Engineer: The target is a DUF3211 domain-containing protein from Acidianus: MLIVDEIPIKLYGNEIKIFADPEFLLPNLLGGEMVKVDGKEFTAQIPMRGGGAMIAFGSIMVSSNSVTYFIDIAGYGKGKGGKIKLTLNSSIIRIEIDMKLPIEILNAGVIKGKVKDFKTKIEELLRQERIRRKL
The starting binder is a nanobody, numbered sequentially along its chain: QVQLVESGGGLVQAGGSLRLSCAASRSIFRTYDMGWYRQAPGKQRELVADISRVGVPLYADSVKGRFTIARDNAKNTAYLQMNSLKPEDTAVYYCNAERLYGRPRQLWGQGTQVTVSS

Structure prediction before any mutation:
């Protein structure tokens, strides 16, 4: 599935550091919790539709104004997960989610709901993170 | 027990360069953000630069374009390359390691003096 959304928001130029942290992005966007973060690599538990959790693992690629999370799902074939890309400028966060997840884990409707919730929370989440990181 | 050890400070003329190093334990280095703070006499300690565990740097406005932070996970070391030094860069420079999630923790080195003569 491919989901693209934009969030009008004022940014101050340091937010790529926040979004490039999997311990910030993955729980607040997808739910669940981190199992391990090791440099640019991560492992997370992500809640499945209907109960339980899947193990997601992957890596992060960062540029000056974007971050891409490459995600694979334990027990599924290579390339069956996907990616999440965030692109930042001074007035917009652009979110691109391209994932091929089984419907019992996360479907397009669930992901769109998570993005909607994220959009309602992100301004306050960033305010809290700037304080936490002393930015 | 994890310790941070700074090195590379000293006396340099204005316009000169120094490279600070901060050695940390290998396991902490991969789970912590690394940074440099400085404190001049009579002033509050201020952030100079930091670099997240995924390699995203942040610089104070006063040092942008002159200083470069880097980390080498294989050597468990963070570096601060300081170019085009000015007398106002004179301070004690402290290495900092910070874990923001899970059980938050901060670690500090003992500091290294940087003196920039005019």
Where do they meet?

Analyst: All structures and binding outcomes here are computed predictions, not measurements. Binder D33 in CDR1 and D50 in CDR2 form salt bridges with target K17, while binder R30 and R53 reach target acids D38, D21 and E23. CDR3 lies against the target helix carrying E129, R132 and R133.

Engineer: In CDR2, R53 pairs with target D21 and E23 and touches V37, while V54 rests against target A20 and K40. Is R to Y at position 53, with V to S at 54, favourable?

Analyst: No, it is predicted to be strongly unfavourable, so the starting design remains the baseline. No reliable pose emerges, but losing a positive charge beside two acids probably contributes.

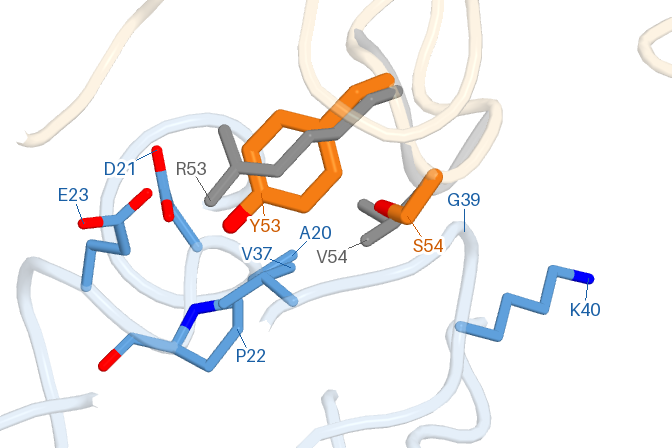
R to Y at 53 and V to S at 54, overlaid on the baseline pose, with old side chains gray, new ones orange and target residues, including D21, E23 and K40, blue. These views use one predicted model apiece and draw its polar contacts as dashes; the text follows the consensus of the predictions, so the two can differ.

Engineer: Binder D50 pairs with target K17. In CDR3, L100 touches target R133 and makes a backbone hydrogen bond to R132. What's the verdict on D to N at position 50 with L to N at 100?

Analyst: Unfavourable, with much weaker predicted binding. The placement is uncertain; neutral, polar asparagines may sacrifice both a salt bridge and nonpolar packing.

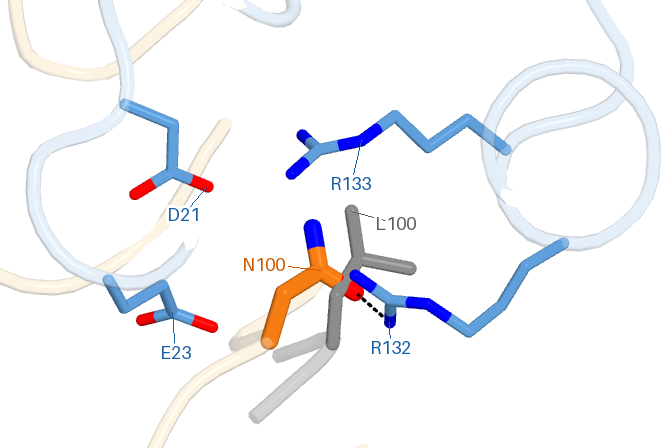
L to N at 100, near target R132 and R133.

Engineer: In CDR1, T31 grazes target V37. In CDR3, Y101 contacts target E23 and R132 and hydrogen-bonds to E129. Predict the consequence of T to E at position 31 with Y to L at 101.

Analyst: Far weaker engagement is expected, with no dependable pose. Leucine lacks tyrosine's ring and hydroxyl, and glutamate may be unwelcome near the target's acids.

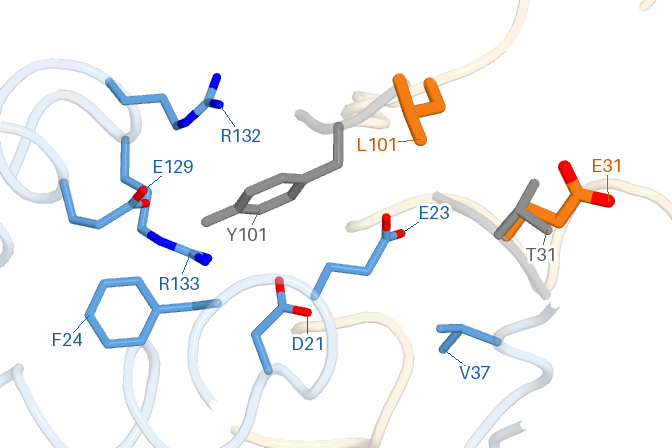
T to E at 31 and Y to L at 101, overlaid on the baseline pose near target V37, E23 and E129.

Engineer: In CDR1, R30 forms a salt bridge with target D38, while binder V54 meets target A20 and K40. Does R to N at position 30 with V to L at 54 reduce computed affinity?

Analyst: Yes, predicted affinity falls. The new contacts are unclear, so either the missing charge or leucine's bulk could be responsible.

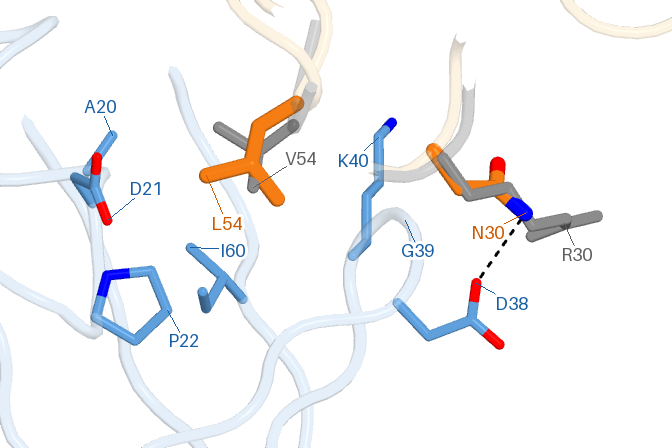
R to N at 30 and V to L at 54, near target A20, D38 and K40.

Engineer: Take R to S at position 30 and Y to V at 101, changing the partners of target D38 and E129. Is that mutant predicted to bind more tightly, and so worth synthesizing?

Analyst: No, it is expected to bind far worse. It cannot be placed reliably, and both replacements may be too short to reach those acids' surroundings.

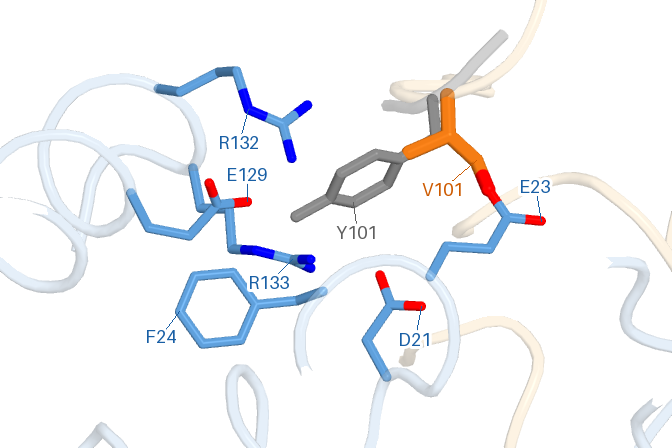
Y to V at 101, near target E23, E129 and R132.

Engineer: Is T to S at position 31, beside target V37, with R to H at 53, facing target D21 and E23, predicted to make the binder stickier?

Analyst: No, it is expected to be less sticky. The geometry is uncertain, but shorter, mostly neutral histidine probably replaces arginine's salt bridges poorly.

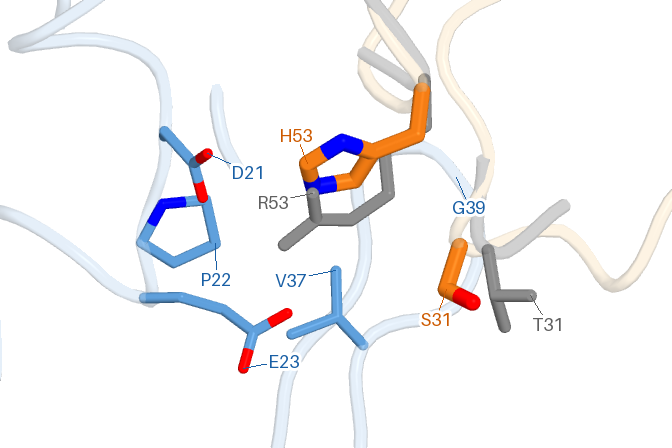
T to S at 31 and R to H at 53, near target D21, E23 and V37.

Engineer: Binder R30 pairs with target D38, and S52 in CDR2 brushes target K17. Is R to T at position 30 with S to N at 52 favourable?

Analyst: No, the prediction is strongly unfavourable, without a settled pose. Threonine cannot form that salt bridge, and asparagine might crowd the target lysine.

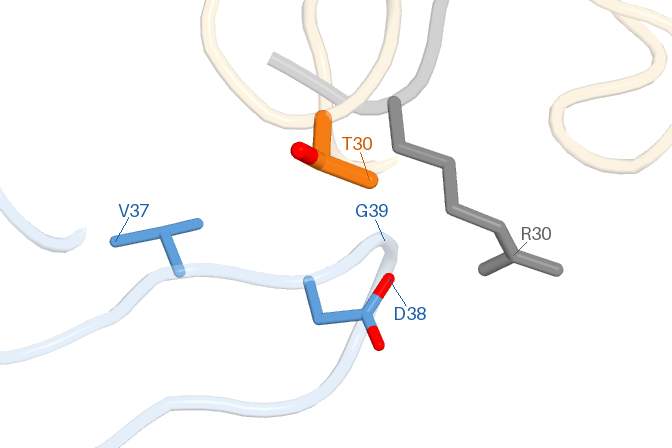
R to T at 30, near target V37, D38 and G39.

Engineer: In CDR3, L100 meets target R132 and R133, while R105 has no lasting contact. What's the verdict on L to Y at position 100 with R to T at 105?

Analyst: Favourable: predicted binding improves, and both mutations enter the baseline. Y100 lies against both target arginines, T105 makes no lasting contact, and binder D33 gains a salt bridge to target R133. An aromatic ring plausibly suits arginine's flat charged group, though removing the charge at 105 could also help.

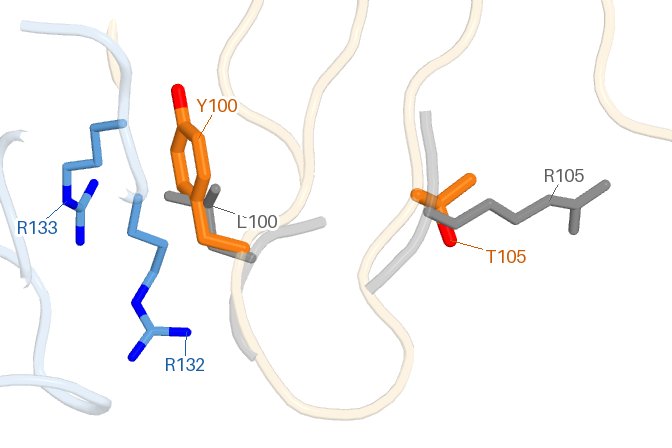
L to Y at 100 and R to T at 105, with target R132 and R133.

Engineer: In CDR2, L58 skims target N14 and L135, while binder Y100 rests on those arginines. Predict the consequence of L to V at position 58 with Y to R at 100.

Analyst: Much weaker modelled engagement. No trustworthy pose results, but repulsion from target R132 and R133 is a reasonable guess.

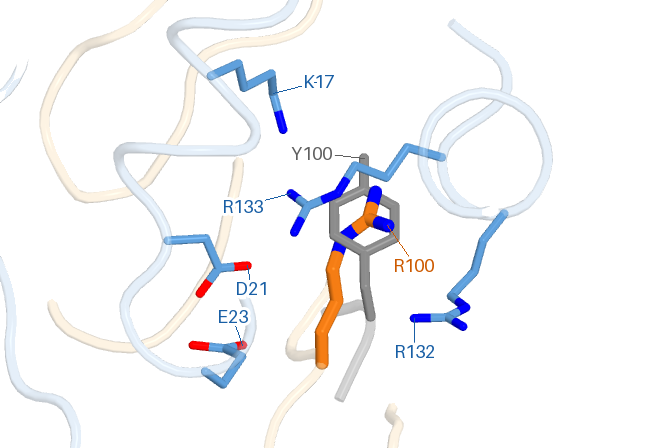
Y to R at 100, near target K17, R132 and R133.

Engineer: Neither P57 in CDR2 nor G102 in CDR3 touches the target consistently. Does P to L at position 57 with G to P at 102 reduce modelled affinity?

Analyst: No, it raises predicted affinity, and this becomes the baseline. L57 has no consistent contact, while P102 makes a backbone hydrogen bond to target R132. Binder D33, R53 and V54 gain packing against target K17, G39 and I60, respectively. However, the salt bridges to target R133 and E23 go, as does binder Y100's packing against target R132. Exchanging prolines may reshape both loops.

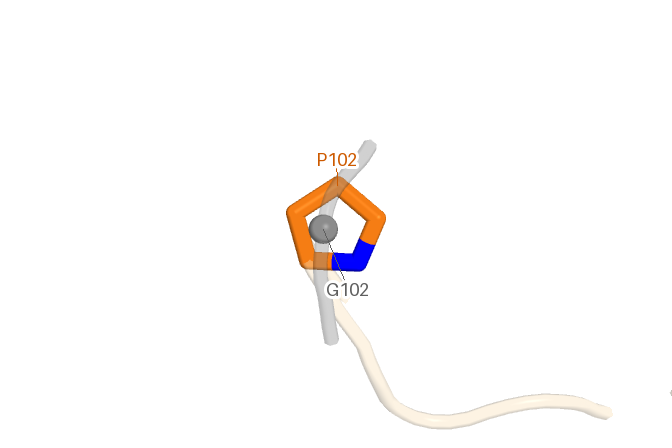
G to P at binder position 102.

Engineer: Binder R53 now pairs with target D21 and touches V37 and G39. Binder Y101 nestles among target D21, E23, F24 and R132, hydrogen-bonding to E129. Is R to M at position 53 with Y to W at 101 worth synthesizing?

Analyst: No, it is predicted to bind far worse, with no clear placement. Methionine removes the charge, and tryptophan may be too bulky.

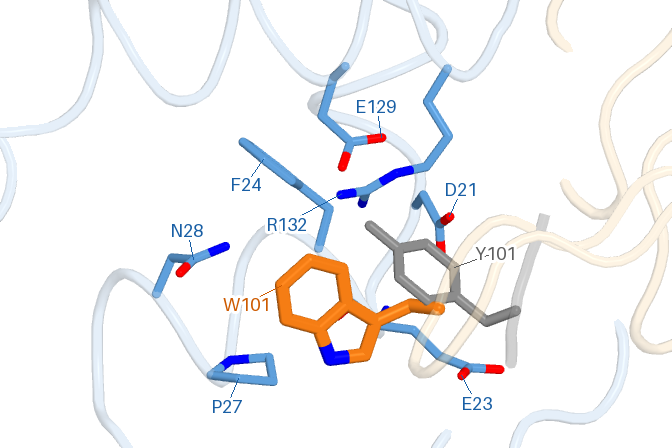
Y to W at 101, near target E23, F24 and E129.

Engineer: Is T to Y at position 31, beside target V37, with Y to R at 101, the partner of target E129, expected to be stickier?

Analyst: No, less sticky in the prediction. Y31 only grazes target V37 and D38. R101 forms a salt bridge with target E129 but sits near R132 and R133, where repulsion may outweigh that gain. Binder R53 regains its bridge to target E23, while binder P102 loses its hydrogen bond.

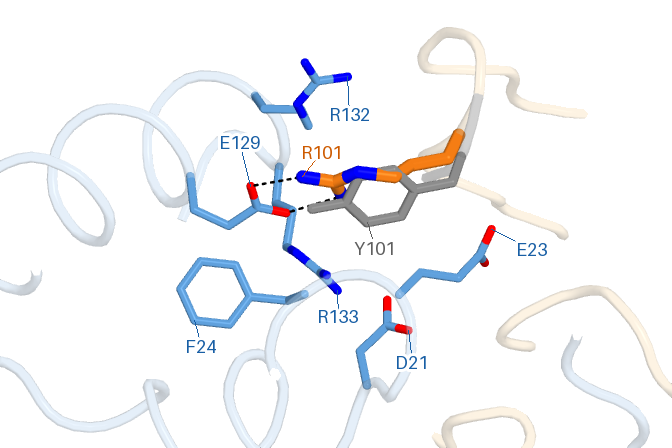
Y to R at 101, near target E129, R132 and R133.

Engineer: Binder D33 packs and pairs with target K17, and binder Y101 hydrogen-bonds to target E129. Is D to E at position 33 with Y to F at 101 favourable?

Analyst: No, it is predicted to be unfavourable. E33 keeps the salt bridge, and F101 still touches target E23, F24 and R132, but cannot hydrogen-bond to E129. Binder Y100, P102 and P104 also lose contacts. The hydroxyl probably matters, though the longer acid may share the blame.

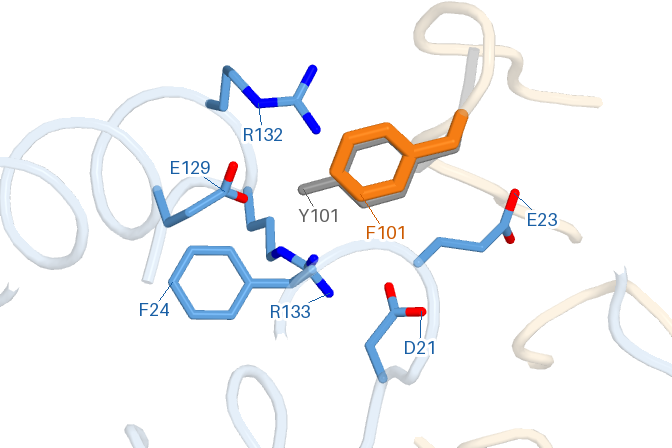
Y to F at 101, near target F24, E129 and R132.

Engineer: In CDR2, G55 lightly touches target V62, while binder Y101 sits against target F24 and R132. What's the verdict on G to N at position 55 with Y to V at 101?

Analyst: Unfavourable, with far weaker computed binding and an uncertain pose. This echoes the earlier valine mutant, suggesting the ring matters, although losing glycine could also strain CDR2.

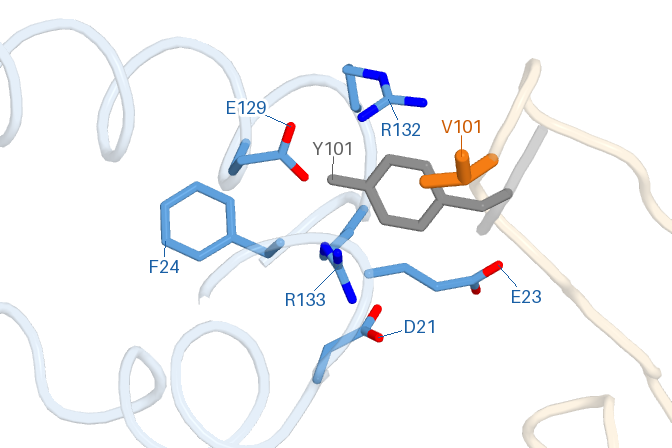
Y to V at 101, near target E23, F24 and E129.

Engineer: Binder T31 grazes target V37, and P104 in CDR3 leans on target R132. Predict the consequence of T to A at position 31 with P to I at 104.

Analyst: Stronger predicted engagement, so both join the baseline. A31 and I104 keep those same contacts. Binder Y101 gains a hydrogen bond to target R132, while binder P102 loses its own and D33 loses packing against target K17. These exchanges don't clearly explain the improvement.

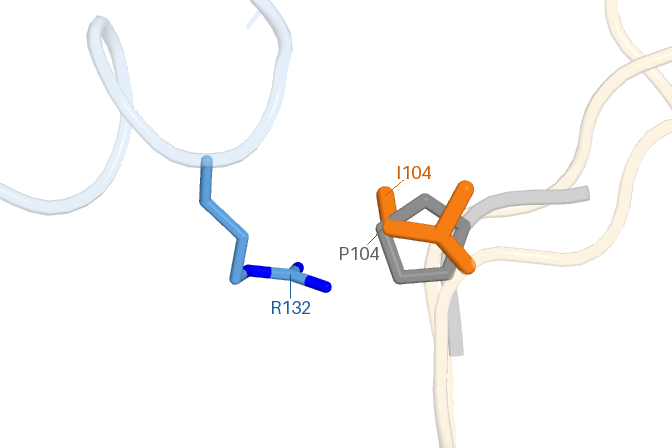
P to I at 104, beside target R132.

Engineer: In CDR2, V56 contacts target K17 and V62. Binder Y100 now touches target K17 and R133, hydrogen-bonding to K17 and, through the backbone, R132. Does V to I at position 56 with Y to I at 100 reduce computed affinity?

Analyst: Yes, predicted affinity drops sharply. I56 adds contact with target I16. I100 touches target R132 and R133 but loses both hydrogen bonds, and neither it nor binder L58 packs against target K17. A looser hold on that lysine is a plausible cause.

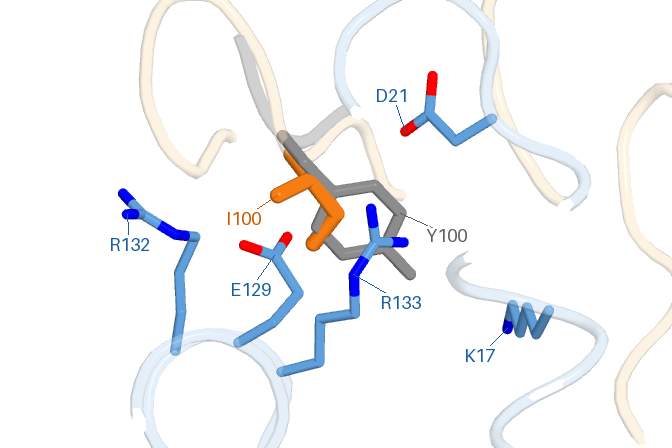
Y to I at 100, near target K17, R132 and R133.

Engineer: Which design is best overall?

Analyst: The baseline carrying A31, L57, Y100, P102, I104 and T105 has a confidently modelled interface and far better predicted binding than the start: QVQLVESGGGLVQAGGSLRLSCAASRSIFRAYDMGWYRQAPGKQRELVADISRVGVLLYADSVKGRFTIARDNAKNTAYLQMNSLKPEDTAVYYCNAERYYPRITQLWGQGTQVTVSS

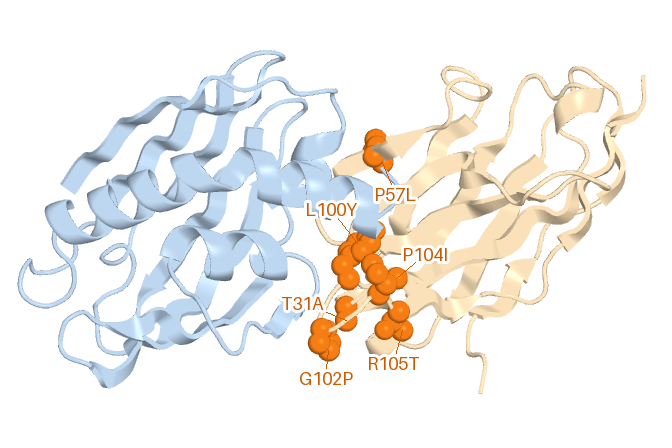
The final complex, with the target pale blue, the binder pale orange and changed side chains as orange spheres.

Engineer: What does this target want from a binder?

Analyst: The predictions favour acids at binder positions 33 and 50 around target K17, with nonpolar V54, V56 and L58 covering the patch around target K17, I60 and V62. They favour arginine at 30 for target D38, and at 53, which ends up against target V37 and hydrogen-bonded to the backbone of G39, so its reach may matter as well as its charge. Binder R99 now pairs with target E23.

In CDR3, they favour tyrosines at 100 and 101, combining ring packing with hydrogen bonds to target K17, E129 and R132, supported by binder I104. Avoid positive or smaller non-aromatic side chains at either tyrosine, and even other aromatics at 101. Because the mutations come in pairs, each single-position preference remains an inference.